# Mutating a nanobody against a Rap1a immunity protein domain-containing protein

The target is a Rap1a immunity protein domain-containing protein from Alphaproteobacteria: MVLAVALALAAALPARAQGPGDPFQAETVAAMQALCTADQGTADGKYAVGFCYGWIEGLGQFYQELLTDKRFDFPRVICAGRELSREEVRSQFVDWARRHPADAGRPALAGIVDAMKEEYPCR

The starting nanobody, numbered sequentially like the target, is: EVQLVESGGGLVQTGGSLRLSCTASGSISSFLAMGWYRQVPGTQYELVAGIYSNGVILYEDSVKGRFTISRDNAKNTLYLQMNSLKPEDTGMYYCAGIHIRTFENSWGQGTQVTVSS

All structures and binding effects described here come from computer prediction, not from experiments.

## L58F, I98L and F103L

Problem: What follows from exchanging hydrophobic side chains through L58F in CDR2 and I98L and F103L in CDR3?

Solution: Affinity is expected to stay about the same, so the starting design is kept. Binder Leu98 adds target Gln25 to its Phe24 contact, Leu103 loses target Leu35, and Phe58 finds no lasting partner. Gain and loss may cancel.

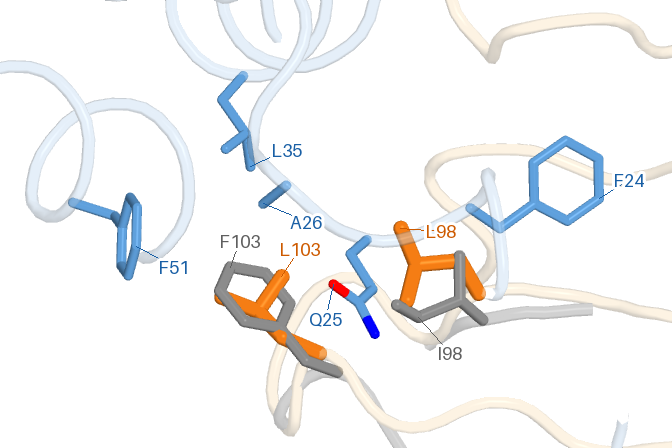
F103L and I98L beside target Phe24, Gln25, Leu35 and Phe51, with old side chains gray, new ones orange and target residues blue. Dashes in these pictures mark polar contacts in a single prediction; a bond that most other predictions lack is treated as absent in the text.

## Y52I and S53P

Problem: How does CDR2 respond to Y52I and S53P?

Solution: The pair is expected to reduce affinity greatly. Binder Tyr52 originally hydrogen-bonds to target Thr28 and covers Ala30, Ala31 and Ala34, whereas the mutant cannot be placed reliably. Branched isoleucine may fit this helix poorly, or proline may distort the loop.

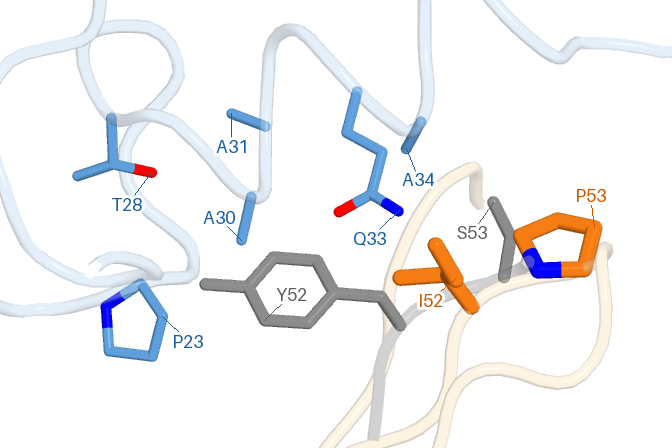
Y52I and S53P near target Thr28, Ala30, Ala31 and Ala34.

## N54Y, I98K and I100V

Problem: What happens when N54Y in CDR2 joins I98K and I100V in CDR3?

Solution: These mutations are expected to reduce affinity. No dependable pose emerges, but binder Ile98 normally lies against target Phe24, where burying a lysine's charge could be costly. The other mutations may disturb contacts with target Ala34 and Leu35.

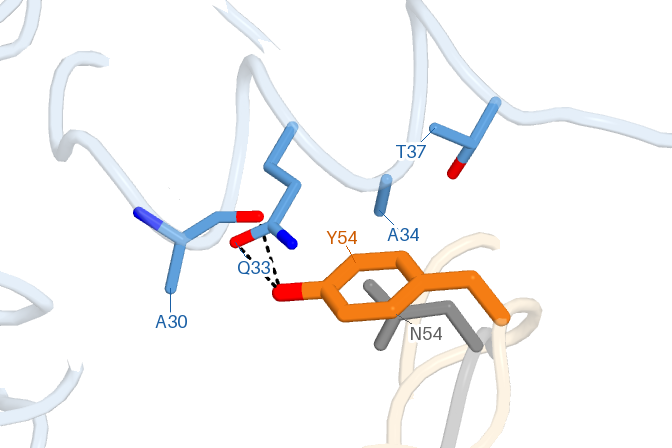
N54Y near target Gln33, Ala34 and Thr37.

## L32T and A33G

Problem: What do the smaller side chains of L32T and A33G do in CDR1?

Solution: They are expected to reduce affinity. Binder Leu32 ordinarily meets target Ala34 and Leu35, and binder Ala33 meets Phe24. The mutant's placement is uncertain, but trimming both probably removes useful nonpolar surface.

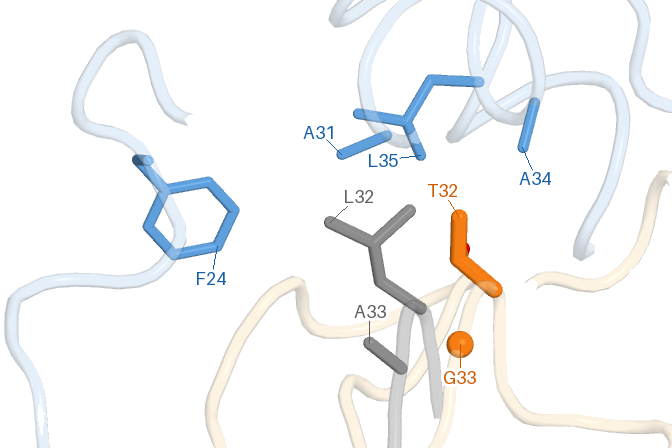
L32T and A33G beside target Phe24, Ala34 and Leu35.

## L32A and S53D

Problem: How does L32A fare alongside S53D?

Solution: This combination is expected to reduce affinity sharply, and its binding geometry is unresolved. Alanine probably cannot reach target Leu35 as leucine does, while binder Asp53 would bring charge near nonpolar target Ala34.

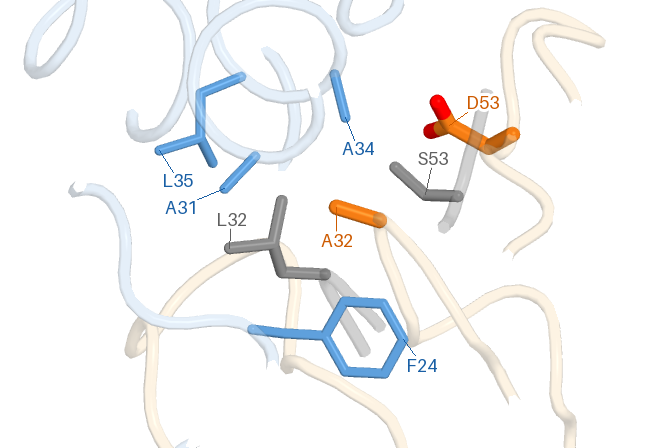
L32A and S53D near target Ala31, Ala34 and Leu35.

## N54W and F103M

Problem: What if N54W adds an aromatic side chain to CDR2 while F103M removes one from CDR3?

Solution: The exchange is expected to reduce affinity substantially. Without a trustworthy pose, explanations are tentative: tryptophan may crowd target Ala34, and methionine may not reproduce the phenylalanine's fit against target Ala26, Leu35 and Phe51.

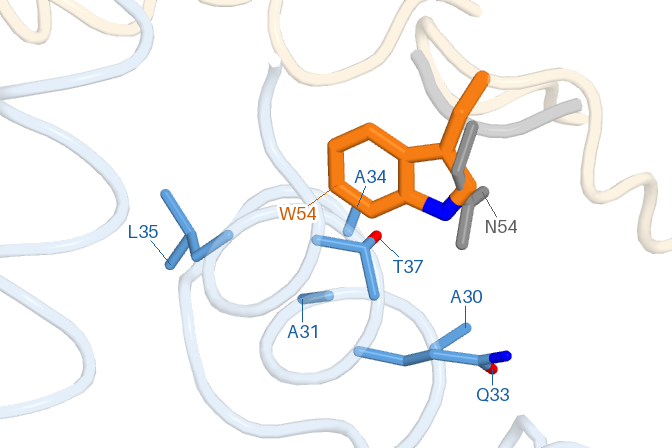
N54W, laid onto the earlier design's pose, near target Ala34 and Thr37.

## Y52L, A96I and G97D

Problem: What comes of Y52L with A96I and G97D at the start of CDR3?

Solution: The trio is expected to reduce affinity, and no clear pose is found. Binder Ala96 only grazes target Phe24 and Gly97 has no stable partner, so enlarging them may affect loop shape. Leucine may also cover the target's alanines less well than tyrosine.

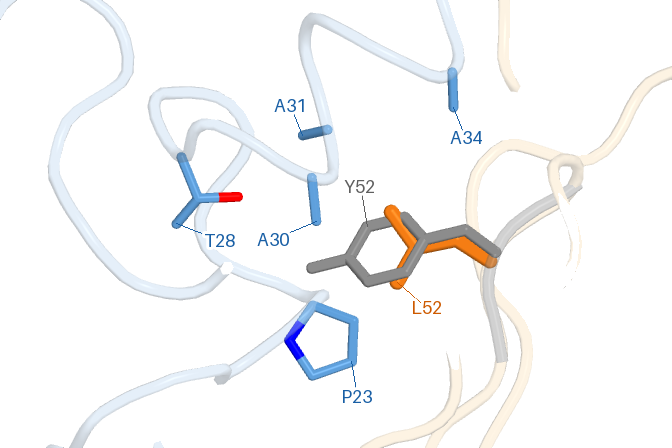
Y52L near target Thr28, Ala30, Ala31 and Ala34.

## V56Y, F103R and N105K

Problem: What results from V56Y in CDR2 plus two positive charges in CDR3, F103R and N105K?

Solution: Together they are expected to enhance affinity greatly, and this mutant becomes the best design so far. Binder Arg103 gives up target Leu35 but keeps Ala26 and Phe51, adding a hydrogen bond to the Ala26 backbone and a salt bridge with Glu27.

The other two positions previously made only glancing contacts. Now binder Lys105 pairs with target Asp22 and hydrogen-bonds to the Phe24 backbone, while binder Tyr56 rests against target Ala30 and Ala104 and bonds to the Pro101 backbone. Long, positive side chains plausibly suit this acidic target loop, although no single mutation can be credited.

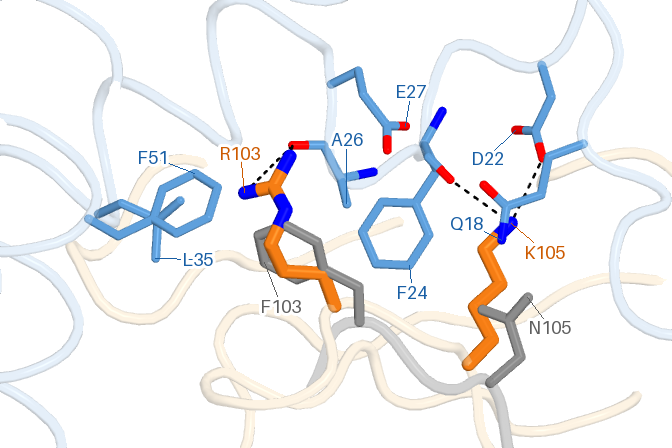
F103R and N105K with target Asp22, Phe24, Ala26, Glu27 and Phe51.

## A33I, N54F and R103Y

Problem: On this new background, what do A33I, N54F and R103Y do?

Solution: They are expected to reduce affinity markedly. Binder Ile33 and Phe54 touch more target residues, but Tyr103 forfeits the salt bridge to target Glu27 and the backbone bond to Ala26. The pose shifts, and binder Tyr52 leaves target Phe24 and Ala34, suggesting that added bulk displaces existing contacts.

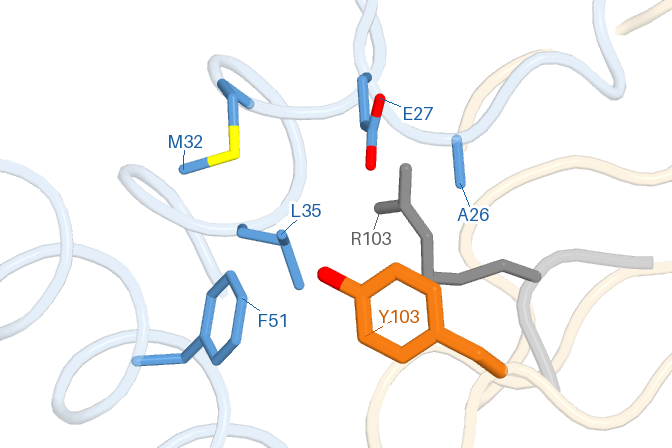
R103Y near target Ala26, Glu27, Leu35 and Phe51.

## L32E, Y52F and R103G

Problem: What about one mutation per CDR: L32E, Y52F and R103G?

Solution: This set is expected to reduce affinity severely, leaving no convincing pose. Glutamate would put charge beside target Ala34 and Leu35, and glycine has no side chain to replace arginine's contacts.

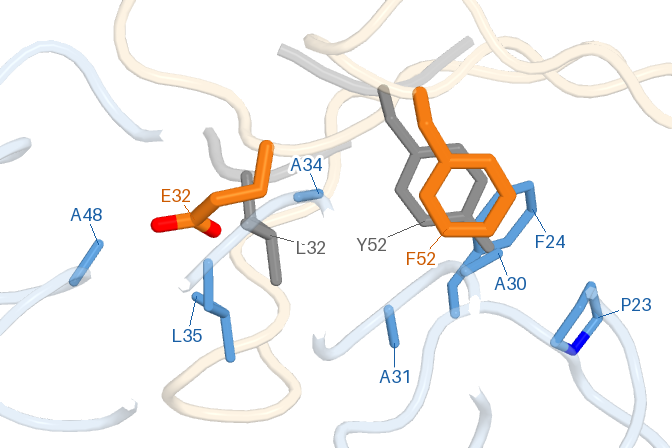
Y52F and L32E near target Phe24, Ala31, Ala34 and Leu35.

## Y52F, L58V and I98A

Problem: How do Y52F, L58V and I98A, each a smaller nonpolar replacement, affect binding?

Solution: They are expected to reduce affinity greatly. Binder Phe52 gains target Pro23 but loses Phe24 and Ala34. Binder Ala98 keeps target Phe24 but loses Gln25, and position 58 remains marginal. Thinner packing around Phe24 may be responsible.

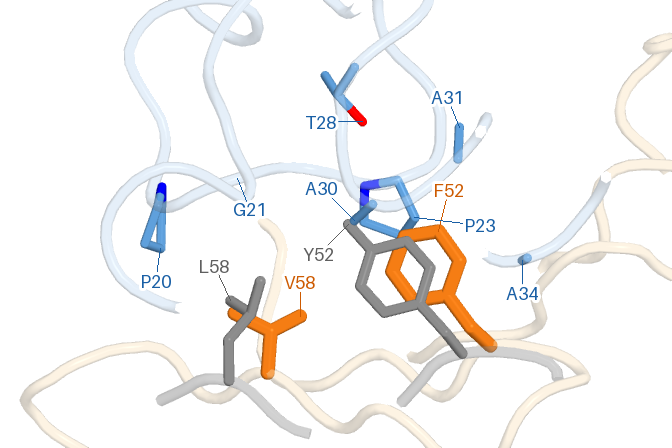
Y52F and L58V near target Pro23, Ala30, Ala31 and Ala34.

## G35V and I100D

Problem: What is the effect of G35V in CDR1 with I100D in CDR3?

Solution: The pair is expected to reduce affinity steeply. Both original residues touch the target only lightly and the mutant has no settled pose, so contacts explain little. Valine might crowd target Phe24, and aspartate might repel target Asp44.

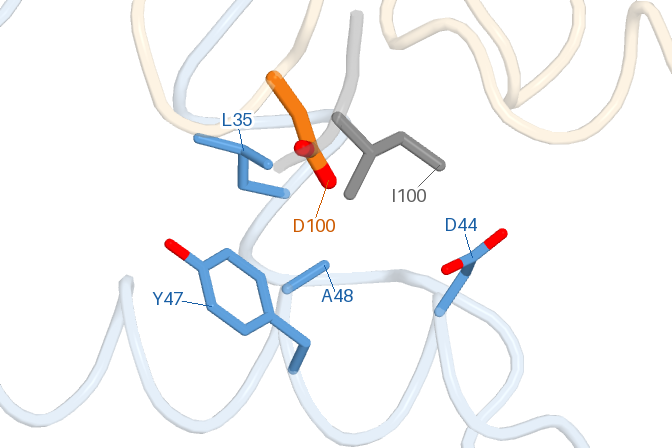
I100D, laid onto the earlier design's pose, near target Asp44, Tyr47 and Ala48.

## L32I, I98L and R103S

Problem: What happens when two isomer swaps, L32I and I98L, accompany R103S?

Solution: The mutations are expected to reduce affinity considerably. The swaps lose target Ala31 and Gln25, while binder Ser103 keeps only a contact with target Ala26. Since I98L appeared earlier in a neutral mutant, the other two mutations are likelier causes.

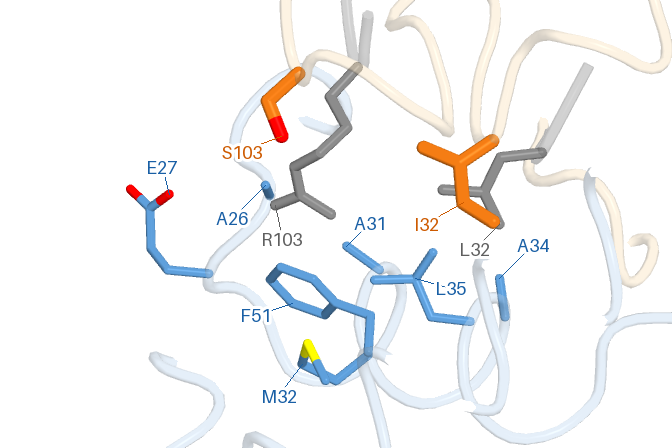
L32I and R103S near target Ala26, Glu27, Leu35 and Phe51.

## L32T, G35E and Y52F

Problem: How does a more polar CDR1, through L32T and G35E, combine with Y52F?

Solution: The combination is expected to reduce affinity strongly. The complex cannot be modelled with confidence, but threonine would offer target Leu35 less nonpolar surface, and glutamate could bury a charge near target Phe24.

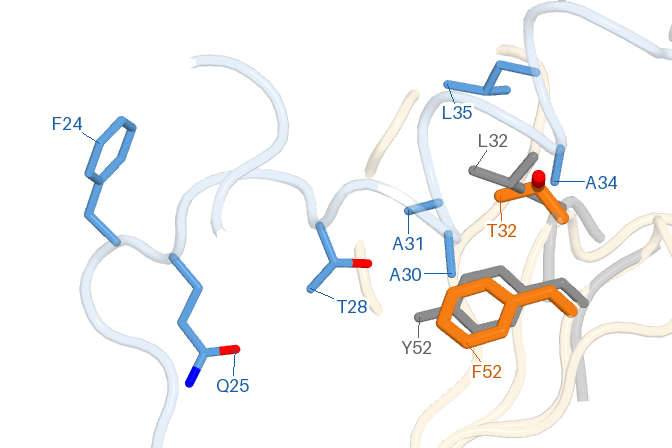
Y52F and L32T near target Phe24, Ala30, Ala34 and Leu35.

## Y52M and N54D

Problem: What do Y52M and N54D bring to CDR2?

Solution: They are expected to enhance affinity, and both carry forward into the best design so far. Binder Met52 keeps target Phe24, Ala30 and Ala34 while trading Ala31 for Gln33. Binder Asp54 leaves target Ala34 for Thr37 and a salt bridge with Arg98.

The pose shifts, costing some packing but giving binder Leu47 and Tyr56 hydrogen bonds to the backbones of target Gly21 and Arg98, respectively. Flexible methionine may accommodate a position that the new charge pair favors, though neither mutation is tested alone.

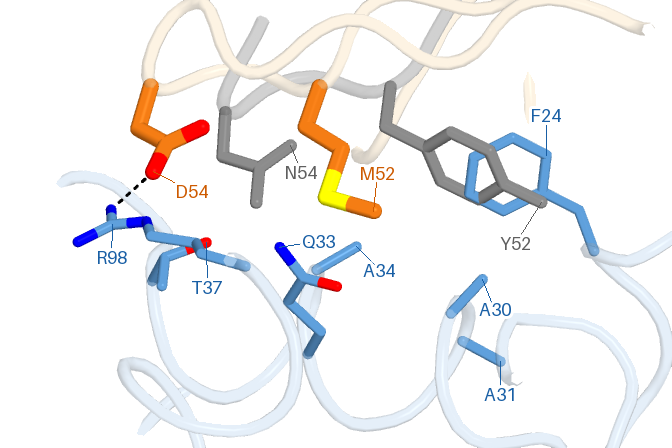
Y52M and N54D with target Phe24, Gln33, Ala34, Thr37 and Arg98.

## L32E and A33V

Problem: How does this design respond to L32E and A33V in CDR1?

Solution: The pair is expected to reduce affinity sharply, with no reliable placement. The original residues face target Phe24, Ala34 and Leu35, a nonpolar patch that probably disfavors glutamate and may lack room for valine.

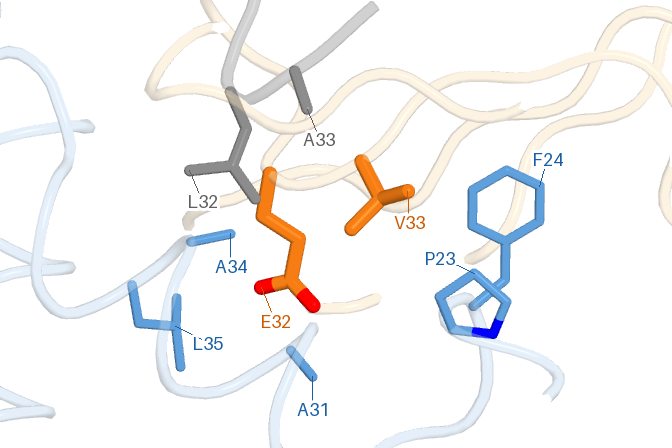
L32E and A33V beside target Phe24, Ala34 and Leu35.

## D54Y, R101S and R103Y

Problem: What if D54Y, R101S and R103Y replace three charges with hydroxyl-bearing side chains?

Solution: This is expected to reduce affinity greatly. Binder Tyr54 and Ser101 hydrogen-bond to target Gln33 and Asp44, but the salt bridges to Arg98 and Asp44 disappear. Binder Tyr103 trades target Phe51 for Ala26 and Leu35. As the pose shifts, framework bonds to target Gly21 and Asp22 also vanish, and the new contacts apparently cannot compensate.

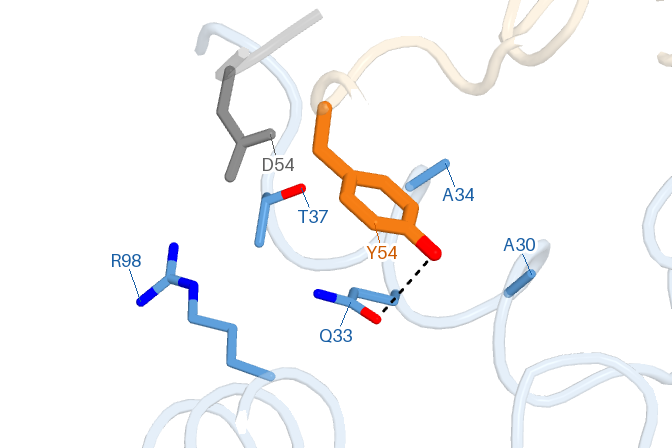
D54Y near target Gln33, Ala34, Thr37 and Arg98.

## L32Y and R101I

Problem: What follows from L32Y in CDR1 and R101I in CDR3?

Solution: These mutations are expected to reduce affinity substantially, and the pose becomes uncertain. Tyrosine may be too large for leucine's place against target Ala34 and Leu35, while isoleucine removes a positive charge near target Asp44.

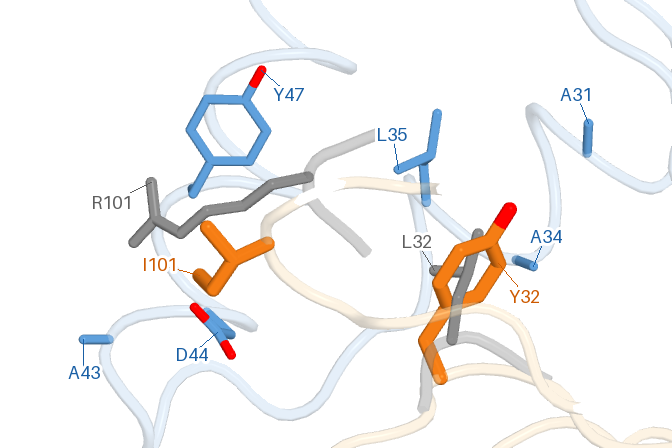
L32Y and R101I, laid onto the earlier design's pose, near target Leu35, Asp44 and Tyr47.

## F31L and R101K

Problem: What follows from F31L in CDR1 and R101K in CDR3?

Solution: The pair is expected to enhance affinity, and both mutations are kept. Binder Lys101 stays against target Tyr47 but lacks arginine's salt bridge to Asp44. That aspartate instead hydrogen-bonds to binder Ser29 and the Ser30 backbone, and binder Ile100 gains contact with target Tyr47. Binder position 31 has no persistent target contact before or after, so any contribution is probably indirect, perhaps through loop shape.

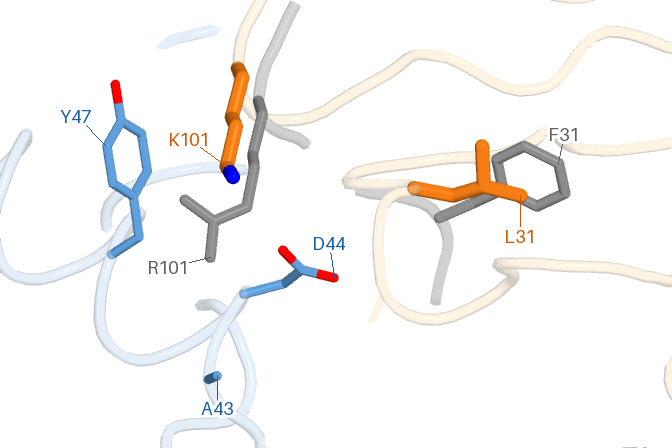
R101K and F31L with target Ala43, Asp44 and Tyr47.

## What this target wants from a binder

The best design overall carries F31L, Y52M, N54D, V56Y, R101K, F103R and N105K. Together these are expected to enhance affinity greatly over the start, and the interface is predicted with confidence.

Its sequence is: EVQLVESGGGLVQTGGSLRLSCTASGSISSLLAMGWYRQVPGTQYELVAGIMSDGYILYEDSVKGRFTISRDNAKNTLYLQMNSLKPEDTGMYYCAGIHIKTREKSWGQGTQVTVSS

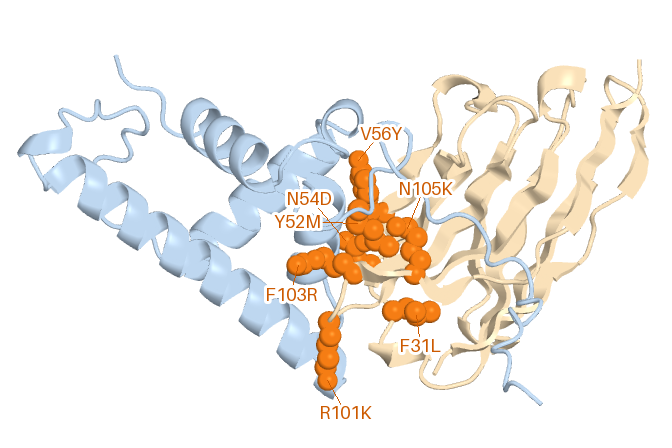
The final complex, with the target pale blue, the binder pale orange and side chains that differ from the start as orange spheres.

The predictions favor a closely fitted nonpolar center. Binder Leu32, Ala33, Leu47, Met52, Leu58 and Ile98 surround target Phe24, while Leu32, Met52 and Ile100 cover the target helix bearing Ala34 and Leu35.

Around that center, they favor complementary polar groups. Binder Tyr37 and Lys105 engage target Asp22, binder Asp54 and Tyr56 engage target Arg98, and binder Ser29 and Ser30 engage target Asp44. Long, positive side chains also suit binder positions 101 and 103, although both finish with packing contacts rather than salt bridges.

Because mutations always come in groups, the warnings are inferences. The predictions disfavor mutants that replace binder Leu32, Ala33 or Gly35, put an aromatic ring at 54, place phenylalanine or a branched side chain at 52, shorten 103 to serine or glycine, or introduce charge at 98 or 100.